A nanobody against a NicS-type repressor protein

The surface covered by this nanobody was mostly helical: a longer stretch of helix, the start of a shorter one, and a little of the loop between them. It belonged to an HTH-type transcriptional repressor NicS C-terminal domain-containing protein from Hyphomonadaceae. Every structure and binding effect described here was predicted by computer, and none was measured at the bench.

The target sequence, possibly one domain of the protein, was: MFEVLDKAIDLDTAGVPPIDGLEGFKDLLRRYIRHCAANPDHARIMVSEAMIGGERLQWIVDNFLIPRRDAIAQRLVRASTLEQLPDLNPLSFLYITTSVCQMPFVLAHEVQALFGIDVRKPEIVDAHIESVLNLFFQYRAD

The starting nanobody was: EVQLVESGGGVVQPGGSLRLSCVASRIDFDNAYLAWYRQTPGNQRDWLATIFTDGSPLYADSVKGRFTVSRDNAKNTVYLQMNSLRPEDTALYYCRDWFYNYWGQGTLVTVSS

Predicted starting complex, target first:
């Protein structure tokens, strides 16, 4: 989960300065969703190990997740200061964000079987990106 | 239940310094992200700084270079060293367990001549 987010940031930001503010966070979400669509197996493995638990998960936590945890938390702290986002519990914000970005592609076989839709087609990915951005940033408080 | 207790507030002249402390209990302090906020009357709490589990800090632009956050895991304590204080820094200062959203009661800092 965190590795996929971190990898999406690294792959798309080579030589590019960090993106600040609202537009930067929107761009992060776009890149993250596109990465999840292109590379669903990483998220599938991580979700599977997280559900099972045990020594493999602990090894992943110790060797991959903990070393990256503070970098991801730093990005989430910066995002949480955006007045355009709802005031969400930070733990909930983390897992809401990663779930909406990953889950259609993790579950692509179910979506195909149930609805006949290939979620990895570019136009479907773009529509999902637009929906996620609208959910987070075009909500009216009134 | 989790408790965060701030101390070290007081009255100081412009240009002075203060060190705030926040003692945490009943949390997994070594794995906690601890943050400092401040609030003036009629305003939302402003984020100032967060200290991560490895001791690395993150600061709001408004305080970068003047404030330093640090942690002492042996004492379950996070600190905010405030230098070059200005009247605009007058506020109620809060400690927060950022990830689980626990707040302290706050400590008052007044900067006045």

Residues are numbered sequentially along each chain, without an antibody numbering scheme. All mutations were in the binder, and each variant was built on and compared with the best design so far, which we will call the baseline. The first baseline was the starting nanobody, which could not be placed reliably on the target.

Variant 1. The bottom line on T50M, in CDR2, was that predicted binding stayed about the same. Where the threonine had no dependable placement, the longer, hydrophobic methionine rested against the target's V77. That contact brought no clear advantage, and the mutation was not kept.

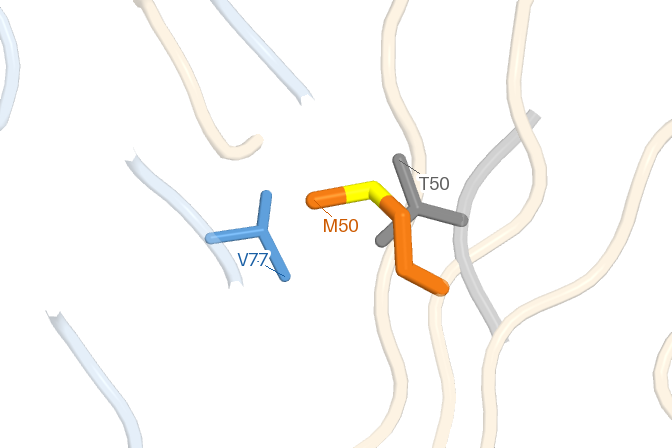
T50M beside the target's V77, with the old side chain in gray, the new one in orange and target residues in blue. Throughout, dashed lines are the polar contacts of just the one model drawn; the text counts only contacts that most of the models share.

Variant 2. As a result of R96F and Y100L, both in CDR3, predicted affinity fell. The pair removed a positive charge and a hydroxyl, leaving a greasier loop. The binder's position was uncertain before and after, so no contact explained the loss, and neither mutation could be singled out. Both were dropped.

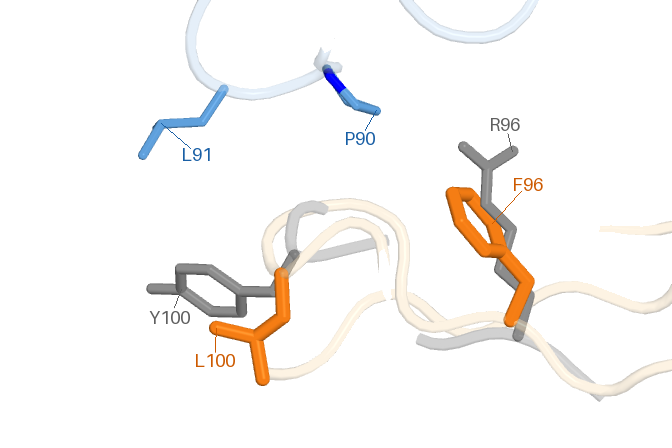
R96F and Y100L, with the target's P90 and L91.

Variant 3. For T53S, in CDR2, computed affinity declined from the baseline. Serine kept the hydroxyl of threonine but gave up its branching methyl group. With neither design settling convincingly on the target, the reason remained unclear, and T53 stayed.

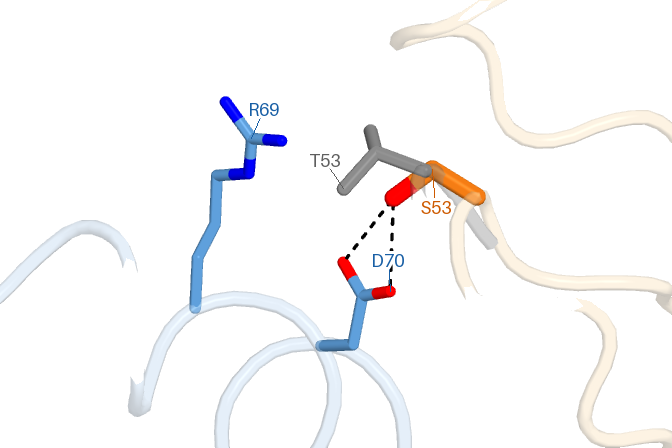
T53S, with the target's R69 and D70.

Variant 4. With S56D and L58Y together in CDR2, the interface was predicted to bind worse. One mutation added a negative charge, and the other put a large aromatic ring in place of leucine. There were no trustworthy contacts to interpret, and the pair was set aside.

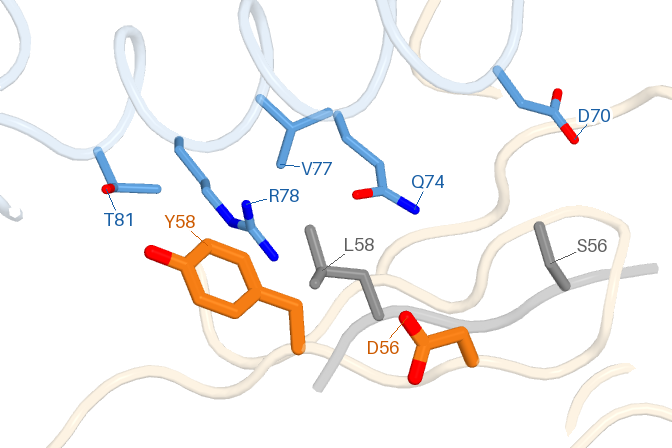
S56D and L58Y, with the target's D70, Q74, V77, R78 and T81.

Variant 5. L58Y on its own came down to poorer predicted binding. The tyrosine was therefore unfavorable even without S56D, although that did not clear the aspartate. Its bulk may have been a poor fit, but the binder's placement was too uncertain to tell. L58 was retained.

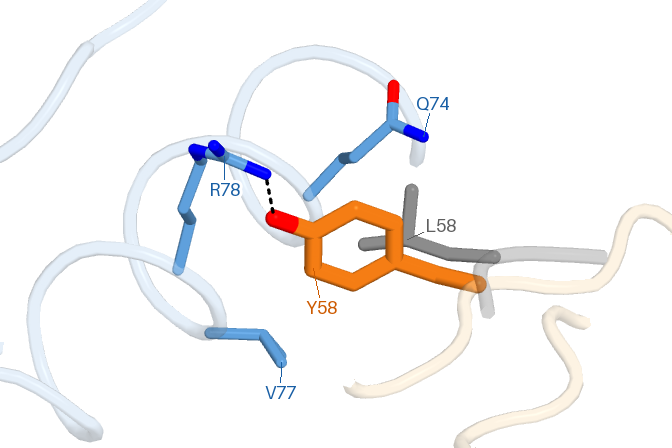
L58Y, with the target's Q74, V77 and R78.

Variant 6. With S56R, in CDR2, predicted affinity was neither gained nor lost. The serine had no reliable position against the target, and the long, positively charged arginine found no consistent partner there. The starting nanobody remained the baseline.

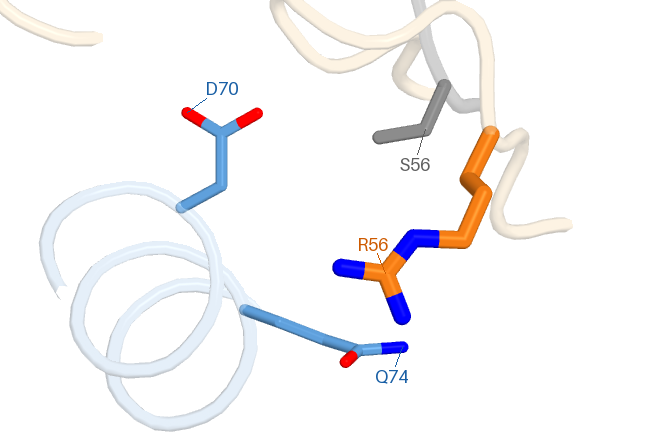
S56R, with the target's D70 and Q74.

Variant 7. For W98F, in CDR3, computed affinity improved on the baseline. The tryptophan design had lacked a credible docked position, whereas phenylalanine nestled against the target's L76, V77, S80 and P90. Its smaller, wholly nonpolar ring probably fitted this largely hydrophobic patch better than the bulky indole. W98F was carried forward.

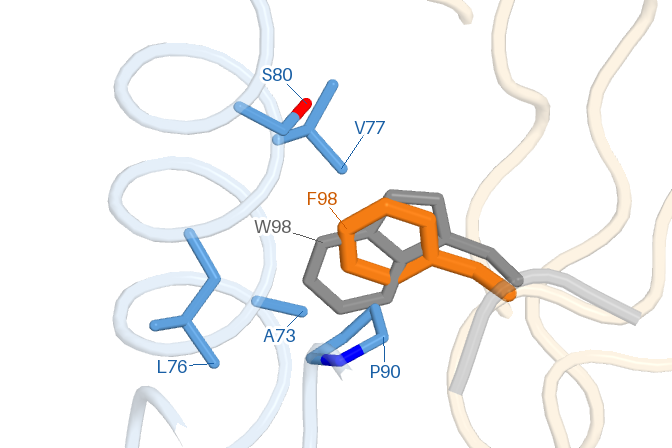
W98F, with the target's A73, L76, V77, S80 and P90.

Variant 8. The variant carrying D54R in CDR2 and F98L in CDR3 was predicted to bind far worse. The binder's D54 had sat near the like charge of the target's D70, so reversing it might have seemed attractive. But leucine also replaced the ring that lay on the target's L76, V77, S80 and P90, and the binder no longer docked reliably. Either mutation could have been responsible, and both were discarded.

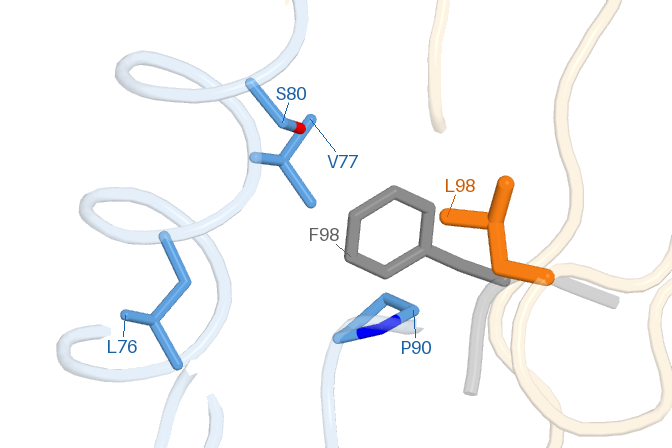
F98L, with the target's L76, V77, S80 and P90.

Variant 9. The verdict on T50M, now on the baseline containing F98, was improved predicted binding. Threonine and methionine both touched the target's V77, but their neighbors rearranged. The binder's L58 moved from the target's V77 to Q74, its F52 left the target's A73, and its T53 lost a hydrogen bond to the target's D70. These shifts did not readily explain the gain. Methionine may have covered the valine more snugly, a benefit that perhaps needed F98 to hold the binder in place. T50M joined the baseline.

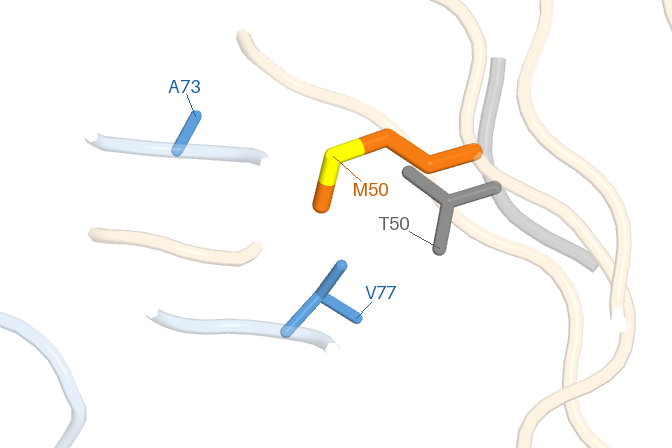
T50M, with the target's A73 and V77.

Variant 10. As a result of F52L and L58I, both in CDR2, predicted affinity rose. F52 had leaned on the target's D70 and Q74, while the smaller leucine touched only D70. Position 58 stayed on the target's Q74. Nearby, the binder's Y33 gained a hydrogen bond to the backbone of the target's D70, and its T53 bonded to that aspartate through both backbone and side chain. Trimming the ring may have let these polar groups approach, but the credit belonged to the pair. Both mutations were kept.

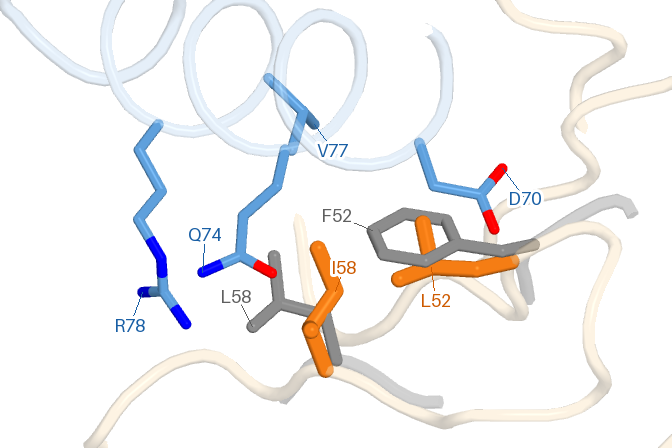
F52L and L58I, with the target's D70, Q74, V77 and R78.

Variant 11. For F98G, computed affinity dropped far below the baseline. Glycine left nothing to cover the target's L76, V77 and P90, and the binder lost its well-defined position. It may also have loosened CDR3. Taken with the tryptophan and leucine variants, this suggested that the patch suited a ring of phenylalanine's size. F98 stayed.

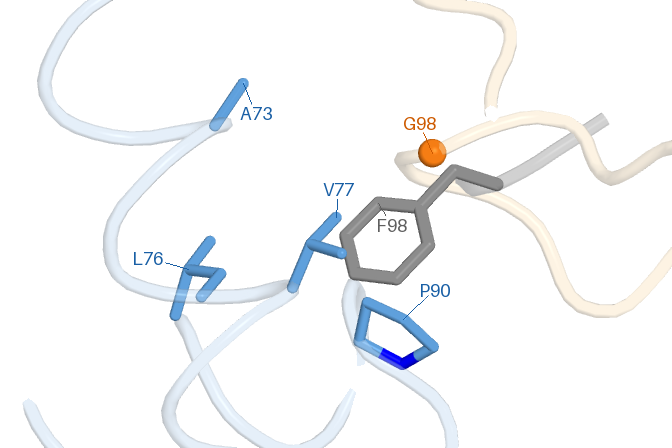
F98G, with the target's A73, L76, V77 and P90.

Variant 12. With T53I in CDR2 and F99W in CDR3, the interface was predicted to bind much as before. Isoleucine gave up the side-chain hydrogen bond to the target's D70 but preserved the backbone one. F99 had rested on the target's A73, L76 and L91, and tryptophan reached further, to I72, P90 and L94 as well. The binder's N101 picked up the target's N89, while its Y33 lost a hydrogen bond to the target's R69. Broader coverage brought no net gain, and neither mutation was adopted.

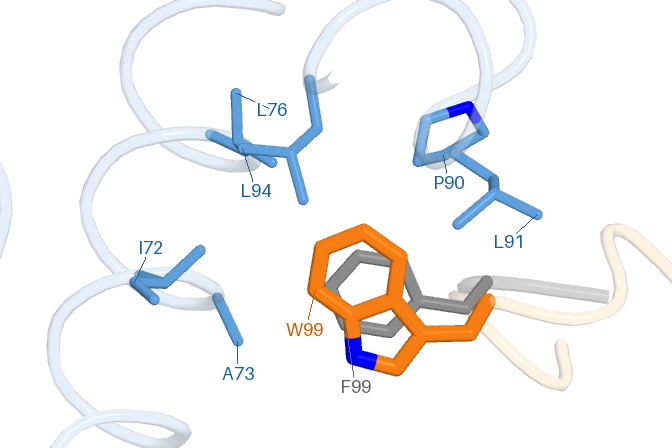
F99W, with the target's I72, A73, L76, P90, L91 and L94.

Variant 13. The bottom line on T53E was far poorer predicted binding. Threonine's hydrogen bonds to the target's D70 disappeared, and the glutamate only grazed the target's R69. The whole binder shifted: its N31 and Y33 let go of R69, while its framework residues Y37, Q44 and R45 met the target around T81 and E83. A likely cause was the extra negative charge so near the target's D70 and the binder's own D54. The mutation was rejected.

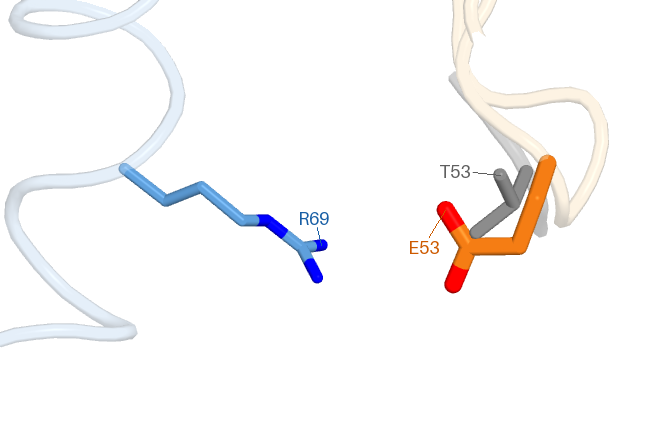
T53E and the target's R69, with the earlier binder superimposed on the variant's pose.

Variant 14. With T53I alone, predicted affinity was essentially unchanged. Once more the backbone hydrogen bond to the target's D70 survived and the side-chain bond went, so the hydroxyl appeared dispensable. Since isoleucine was tolerated where glutamate and, in the starting design, serine were not, an uncharged, branched side chain may have been what mattered. This result also implied that F99W had added little. The baseline kept T53.

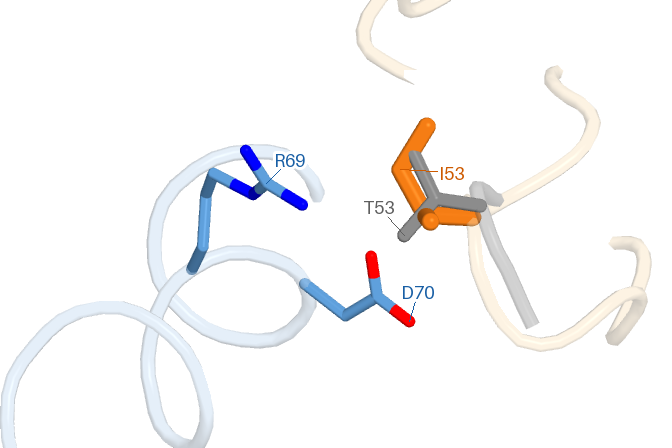
T53I, with the target's R69 and D70.

Variant 15. For I58V and Y59F, in CDR2, computed affinity showed no real departure from the baseline. The shorter valine still reached the target's Q74. Y59 had only brushed the target's R78, whereas F59 formed a hydrogen bond to it through the binder's backbone. These conservative mutations were tolerated together, but they were not carried forward.

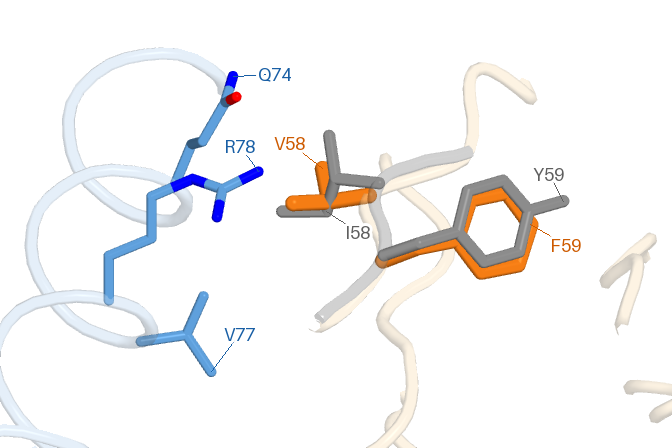
I58V and Y59F, with the target's Q74, V77 and R78.

Variant 16. The Y33N variant, mutated in CDR1, was predicted to bind far worse. The tyrosine had lain across the target's R69, D70 and A73, hydrogen bonding to R69 and to both the side chain and backbone of D70. With asparagine, no reliable binding arrangement remained. Although polar, it probably lacked the reach and the flat surface to do the same work. Y33 was retained.

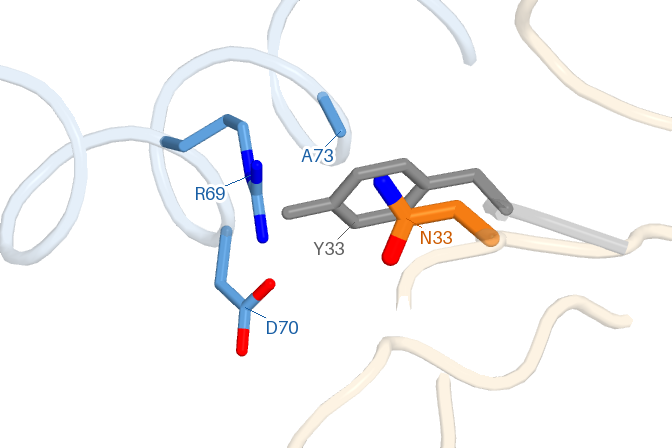
Y33N, superimposed on the earlier design's pose, with the target's R69, D70 and A73.

Variant 17. The reversal M50T came down to far poorer predicted binding. Threonine still touched the target's V77, and the binder's I58 now did too. However, the binder's Y33 lost its bond to the backbone of the target's D70, and its R96 came away from the target's P90. Methionine thus seemed to help seat the other loops, beyond its own contact. M50 stayed.

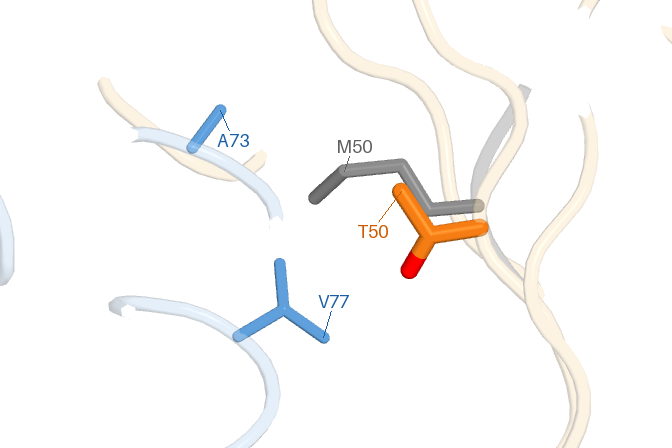
M50T, with the target's A73 and V77.

Variant 18. As a result of Y33F in CDR1 and L52I in CDR2, predicted affinity fell sharply. Phenylalanine still lay on the target's R69, D70 and A73, but without a hydroxyl it made none of tyrosine's hydrogen bonds. Isoleucine, like leucine, touched the target's D70. The binder's M50 gained contact with the target's A73, while its T53 and D54 lost their backbone bonds to D70. The missing hydroxyl was a plausible cause, though branching at position 52 could also have disturbed the loop. Neither mutation was kept.

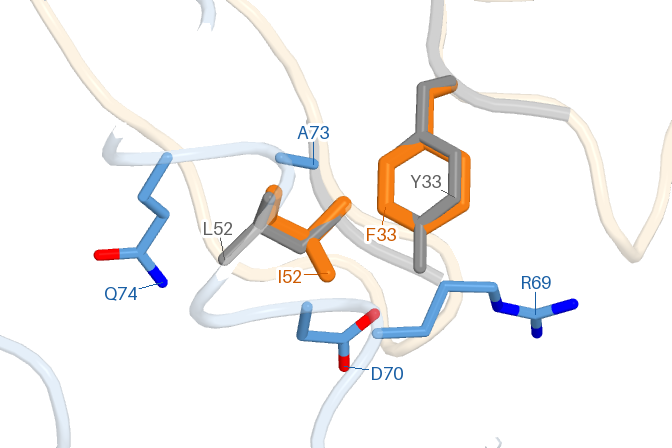
Y33F and L52I, with the target's R69, D70, A73 and Q74.

The best design overall was variant 10, carrying T50M, F52L, L58I and W98F. It was predicted to bind far better than the starting nanobody, although confidence in its modelled interface was only moderate.

Its sequence was: EVQLVESGGGVVQPGGSLRLSCVASRIDFDNAYLAWYRQTPGNQRDWLAMILTDGSPIYADSVKGRFTVSRDNAKNTVYLQMNSLRPEDTALYYCRDFFYNYWGQGTLVTVSS

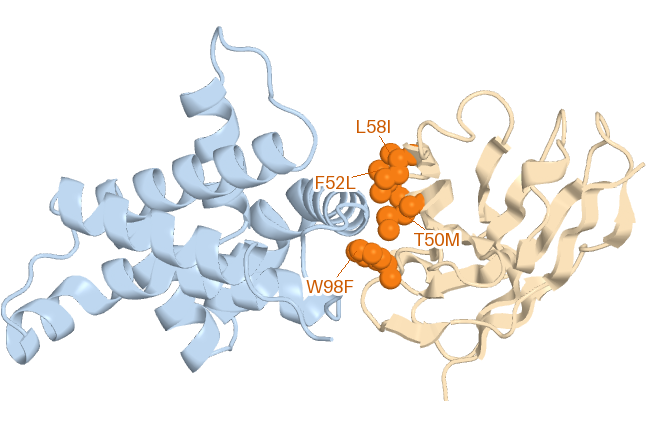
The whole final complex, with the target in pale blue, the binder in pale orange and side chains that differ from the start as orange spheres.

So what did this target want from a binder? The predictions favored hydrophobic cover for its nonpolar patch. Phenylalanine at binder position 98 lay on the target's L76, V77 and P90, and methionine at 50 covered V77. An aromatic residue at 99 met the target's A73, L76 and L91, with no evident gain from enlarging it. Around these, the binder's framework W47 rested on the target's V77 and T81, and its R96 and N101 on the target's P90.

At the target's charged R69 and D70, the predictions favored well-placed hydrogen bonds. Tyrosine at binder position 33 supplied both a ring and a hydroxyl, supported by N31 and the backbone of positions 53 and 54. Position 53 accepted threonine or isoleucine. Modest aliphatic side chains suited 52 and 58, with leucine against the target's D70 and isoleucine, or apparently valine, against its Q74.

The predictions argued against tryptophan or glycine at binder position 98, a return to threonine at 50 and asparagine at 33. They also disfavored glutamate at 53 and, at least in the starting design, serine at 53 and tyrosine at 58. Phenylalanine at 33 and leucine at 98 were suspect, but each was tried only alongside another mutation. Above all, they favored side chains that fitted while preserving their neighbors' hydrogen bonds, since touching more of the target did not in itself improve predicted binding.